The binder covers a surface of the bacterial SCP orthologue domain-containing protein from Bifidobacteriaceae where a proline and a phenylalanine in a loop lie near nonpolar helix residues and several arginines.

Target sequence: MVVILERDIKRGQCAWKAWCESANKAFNNGEEAIQITSDILNISPIDEALAVRYSLYLLENKVPGCAVEVRVAPFGAVKILEGPASDPHNLTPPDVIELDPQVWLRISCGITSWQQEKQCGHISAIGERDDLSDILPLDINL

Starting design, a helical minibinder of 63 residues: GSDEEYLREIRELFKKYDIEEVAKELEEEETMRMMYEYMKQGRFDFALKLLQIIVMEYEMRNQ

This is the structural model for those sequences.
Amino acid sequence: MVVILERDIKRGQCAWKAWCESANKAFNNGEEAIQITSDILNISPIDEALAVRYSLYLLENKVPGCAVEVRVAPFGAVKILEGPASDPHNLTPPDVIELDPQVWLRISCGITSWQQEKQCGHISAIGERDDLSDILPLDINL
Amino acid sequence: GSDEEYLREIRELFKKYDIEEVAKELEEEETMRMMYEYMKQGRFDFALKLLQIIVMEYEMRNQ
């Protein structure tokens, strides 16, 4: 299952860049970073979904693998990072990271850090690979 | 919220709107595909949220 269809990549890129630009503008204008949401930015839920899907696609390309599943429900999920190969007969569950769309989008564009969101209780992580701070934010210019 | 309540709300939306046609008009067939996938997984809460988003966008564009 792919996180974003080929035909939607341009829409996703535009939506994610627009989300990031609006969020940075709001932050630079004095909004508290942790409070920035799509509602405050007046961004539609459809564009939010595209932004999430595209940014997860970027994450998947940046650190490909199957060791950790990053879930940003309801809009998408990706598996990332190299590690032991998954075996369908293996009873050991994969590492899982779950976070809400707004939380993911803030981190993805760098207006909040992984640590800030985790300290607020916004990130659910199970397993050894539970900290993505070294690979975030994503590069908005690529 | 229980699965029965989510399913009831989903059925109400399908009664009120021609959801497949609405999603096609909005070019959101992938969101509909994901909604059906969540139905298969028993995640009726997520399926409902995706339907509500489609309906919300439709109402906003046609009001």

All structures here are computed, and the effects on binding are predicted from them rather than measured.

## Trial 1

Q: What does K to V at position 49, in the binder's fourth helix, do?

A: It is predicted to weaken binding. K49 rests against target P74, and the valine variant cannot be placed reliably, so lysine's reach or charge may matter.

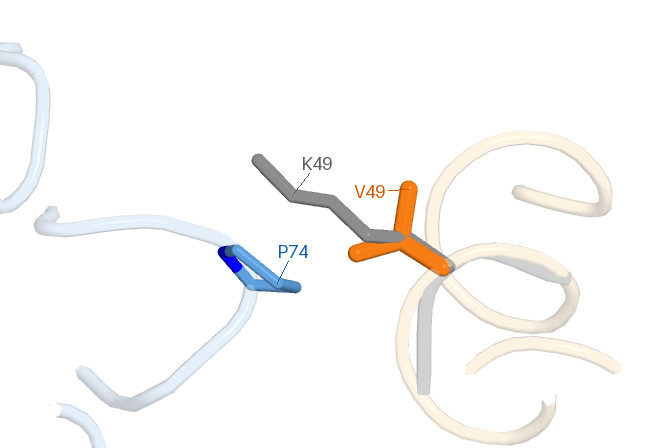
K to V at position 49 near target P74, overlaid on the earlier pose, with the old side chain gray, the new orange and target residues blue. Throughout, dashed lines are the polar contacts of just the one model drawn; the description keeps to bonds found in a majority of the models.

## Trial 2

Q: How do E to Y at position 30 (third helix) and I to F at position 53 (fourth helix) fare?

A: They come out behind in the prediction. Originally, binder E30 touches target L5, and binder I53 meets target P45, I46 and F75. The rings may be too bulky, but there is no dependable pose to check.

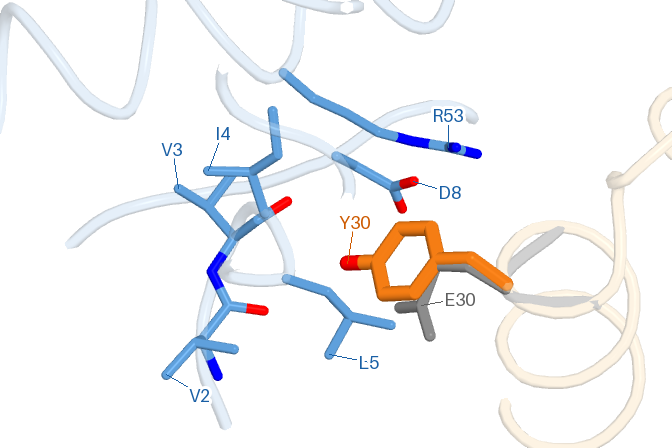
E to Y at position 30, overlaid on the earlier pose near target L5, D8 and R53.

## Trial 3

Q: What follows from E to M at loop position 28 with K to M at position 49?

A: A large predicted loss. The substitutions remove the glutamate paired with target R11 and the lysine on target P74. The variant's placement is uncertain, and either could be responsible.

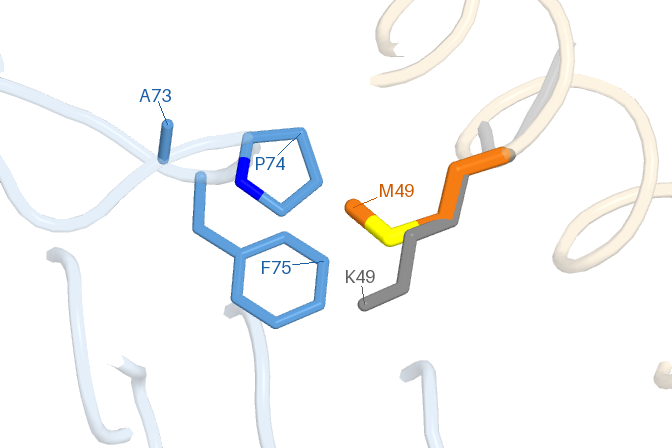
K to M at position 49, overlaid on the earlier pose near target A73, P74 and F75.

## Trial 4

Q: What about R to E at position 33 (third helix) with K to L at position 49?

A: The pair is expected to hurt. Binder R33 has no stable target contact, and another variant with a nonpolar residue 49 lacks a reliable pose, casting suspicion on the lysine's removal.

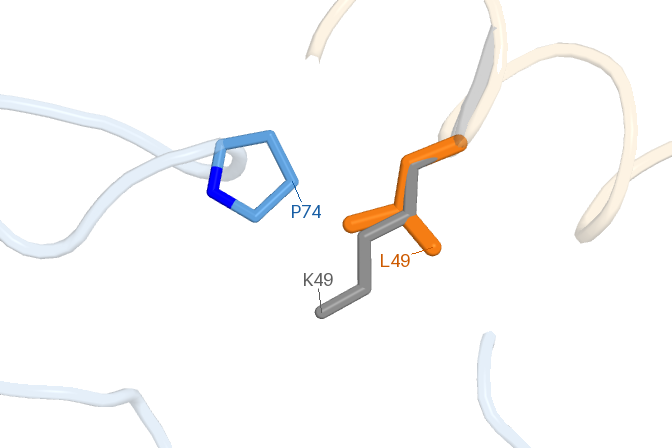
K to L at position 49, overlaid on the earlier pose near target P74.

## Trial 5

Q: In the binder's loop, what do E to D at position 27 and E to V at position 28 do?

A: Predicted binding is about unchanged. V28 gives up the salt bridge to target R11 and contact with target I46, while residue 27 goes from grazing R11 to pairing with target R7. One bridge may offset the other. The starting design remains the current lead.

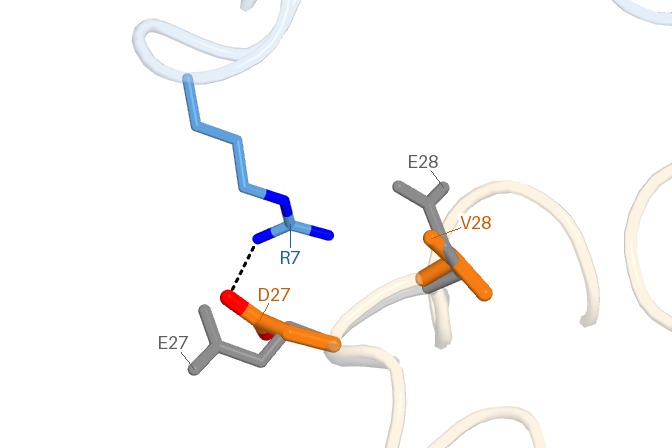
E to D at position 27 and E to V at position 28 near target R7, with the old binder overlaid on the new pose.

## Trial 6

Q: How do F to Y at position 46 and M to R at position 56, both in the fourth helix, compare?

A: They come out about level in the prediction. Y46 keeps the ring against target A73 and P74 and adds a hydrogen bond to target E98, while R56 leans more fully on target P45. These contacts bring no evident advantage, and neither substitution is kept.

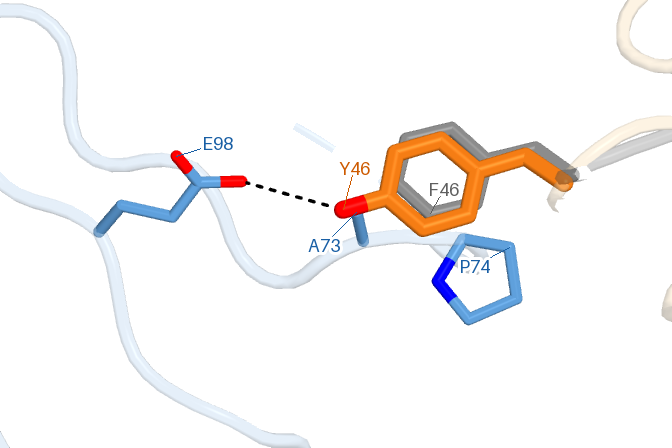
F to Y at position 46, with target A73, P74 and E98.

## Trial 7

Q: What comes of T to Q at position 31 and E to G at position 37, in the third helix?

A: A large predicted gain, making this the current lead. Q31 hydrogen-bonds to target R53 as threonine does, and residue 37 has no lasting contact either way. Binder E28 gains a salt bridge to target R7, and K49 reaches target F75. The longer glutamine may let the binder settle differently, but neither substitution is tested alone.

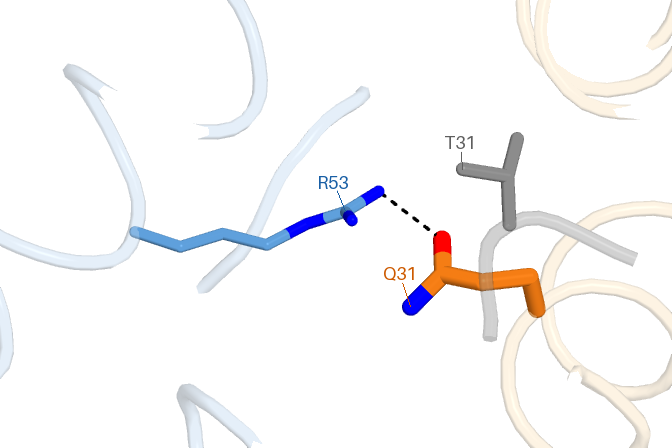
T to Q at position 31, with target R53.

## Trial 8

Q: What is the effect of E to D at position 30 with F to D at position 46?

A: The design is more likely to bind, by the model, and both are carried forward. D30 keeps the glutamate's contact with target M1 and adds a hydrogen bond to the backbone of target V2. D46 retains target P74 but loses A73. Binder E28 switches from target R7 to R53 and meets L5, and binder M34 reaches target G76, though some packing on P74 and F75 goes.

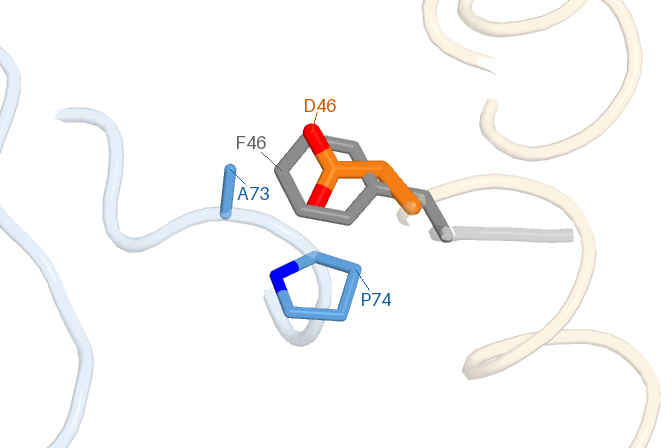
F to D at position 46, with target A73 and P74.

## Trial 9

Q: What does D to E at position 30 do alone?

A: It is predicted to weaken binding greatly. Glutamate still touches target M1, but the V2 hydrogen bond disappears, as do binder E28's contacts with target L5 and R53. With charge unchanged, aspartate's shorter reach probably sets the fit.

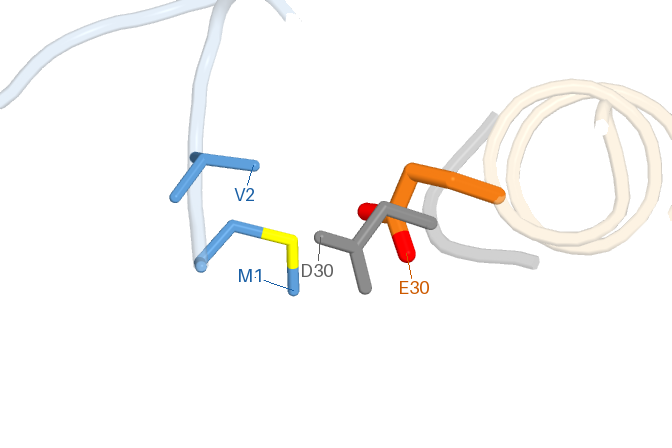
D to E at position 30, with target M1 and V2.

## Trial 10

Q: How do E to D at position 20 and K to E at position 24, in the second helix, fare?

A: They are expected to hurt. Neither position has a steady target contact before or after, so the contacts do not explain this.

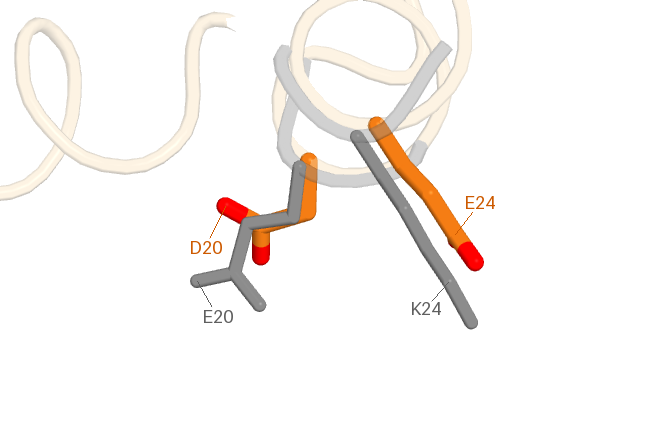
E to D at position 20 and K to E at position 24, with no target residue close enough to draw.

## Trial 11

Q: What about L to E at position 26 (second helix) with E to R at loop position 27?

A: They come out far behind in the prediction. The current lead holds target R7 through L26's backbone and an E27 salt bridge, and both links vanish. R27 pairs with target D8 but sits near target R7, R11 and R53, where repulsion plausibly outweighs that pairing.

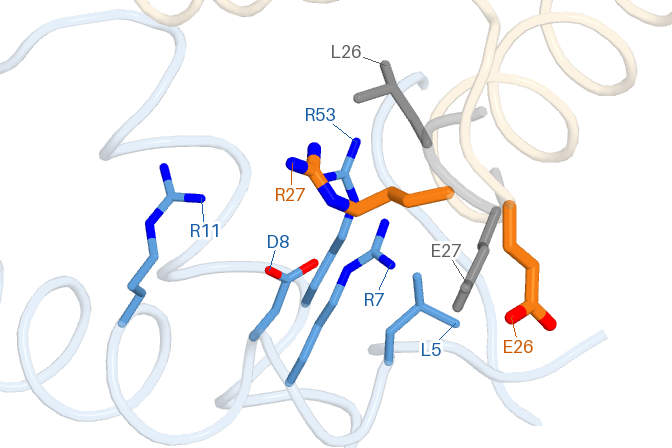
L to E at position 26 and E to R at position 27, with target L5, R7, D8, R11 and R53.

## Trial 12

Q: What does M to E at position 60, in the fourth helix, do?

A: The design is far less likely to bind, by the model. Methionine lies against target I46, whereas glutamate only brushes it, and a charge probably suits that nonpolar spot poorly. Binder E28 also loses target L5 and R53, and D30 its hydrogen bond.

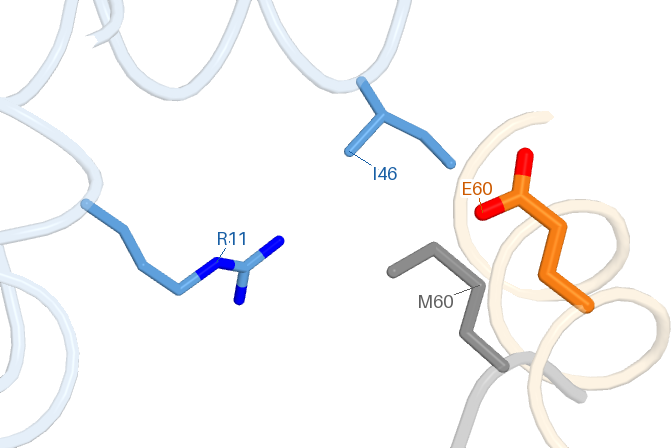
M to E at position 60, with target R11 and I46.

## Trial 13

Q: What follows from R to H at loop position 43 with I to T at position 53?

A: A large predicted loss. H43 drops arginine's salt bridge to target E98, and the more polar T53 keeps target P45 but loses I46. Either change could contribute.

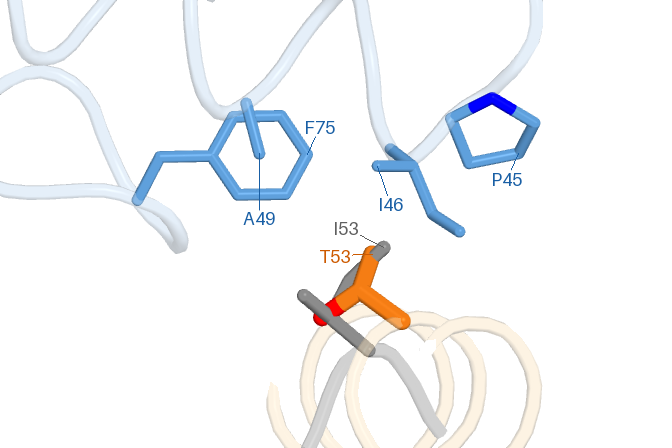
I to T at position 53, with target P45, I46, A49 and F75.

## Trial 14

Q: How does I to V at position 53 fare?

A: It is predicted to strengthen binding and becomes the current lead. Valine keeps target P45 and trades I46 for F75, while binder K49 gains a salt bridge to target E48. A smaller side chain that stays nonpolar may seat the helix better.

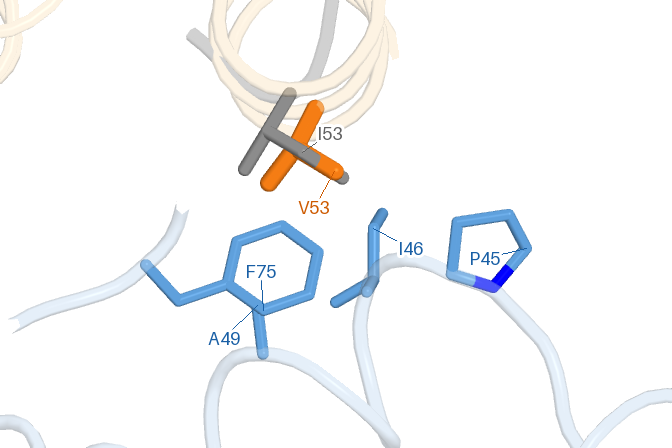
I to V at position 53, with target P45, I46, A49 and F75.

## Trial 15

Q: What is the effect of K to I at position 49?

A: It is expected to hurt badly, and no trustworthy pose emerges. Lysine offers both a hydrocarbon stem for target P74 and F75 and a charged tip for target E48. The short, branched isoleucine presumably cannot do both jobs.

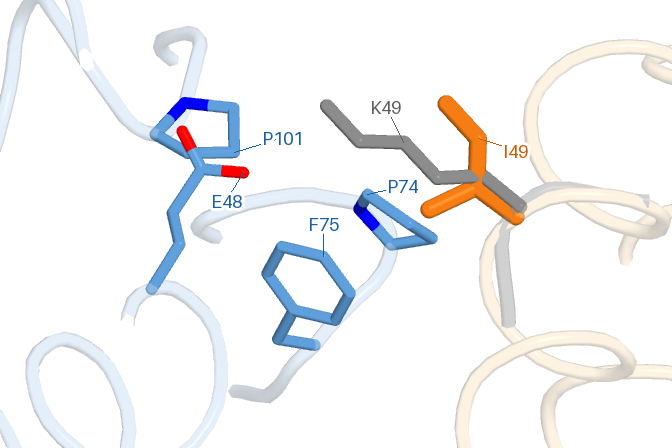
K to I at position 49, overlaid on the earlier pose near target E48, P74, F75 and P101.

## Trial 16

Q: What does R to Q at position 61, in the fourth helix, do?

A: It comes out behind in the prediction. Binder R61 lies near target R7, so removing its charge might seem useful. Yet glutamine finds no stable partner, binder E28 loses target L5 and R53, and Q31 stops packing against R53.

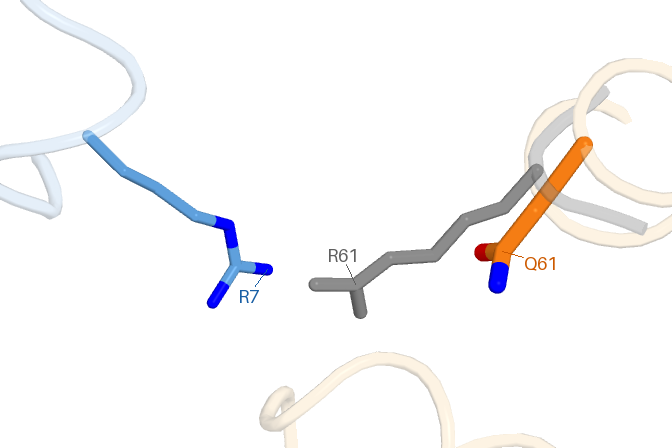
R to Q at position 61, with target R7.

## Trial 17

Q: And R to A at position 61?

A: This too is a predicted loss. Alanine makes no steady contact, and the same contacts disappear despite added packing on target I46. Arginine may support the pose indirectly, though its own contacts do not show how.

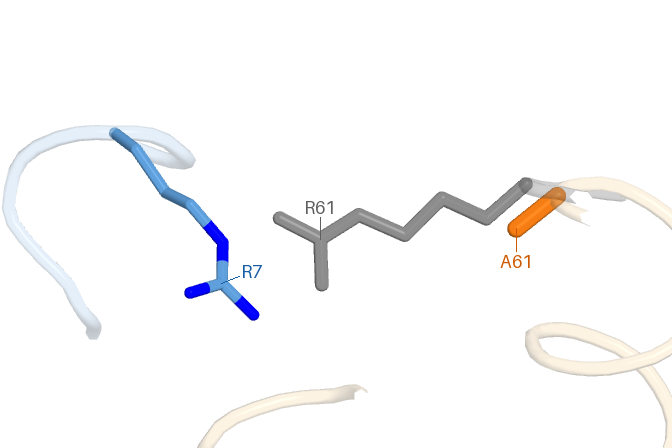
R to A at position 61, with target R7.

## What the target wants

The best design comes from trial 14 and is far ahead of the start in the prediction. It carries D30, Q31, G37, D46 and V53.

Final sequence: GSDEEYLREIRELFKKYDIEEVAKELEEEDQMRMMYGYMKQGRFDDALKLLQVIVMEYEMRNQ

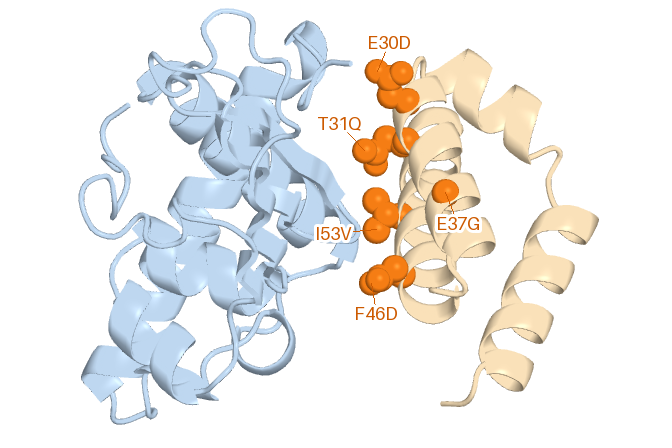
The final complex, with the target pale blue, the binder pale orange and side chains that differ from the start as orange spheres.

The predictions favor an acidic binder loop, with E27 and E28 facing target R7 and R53, and the shorter aspartate at position 30 beside target M1. Binder Q31 meets target R53 and the backbone of F75, although its benefit is not separated from that of G37, and D46 has no demonstrated benefit of its own.

Over target P45, I46, P74 and F75, they favor nonpolar packing: a compact valine at binder position 53 and methionine at 60, with Y38, L50 and M56 also in contact. Beside this patch, binder K49 combines packing with a salt bridge to target E48, and binder R43 pairs with target E98.

They disfavor a nonpolar residue at binder position 49, glutamate at 30 or 60, and glutamine or alanine at 61. On the weaker evidence of paired substitutions, they also argue against arginine at 27 and phenylalanine or threonine at 53.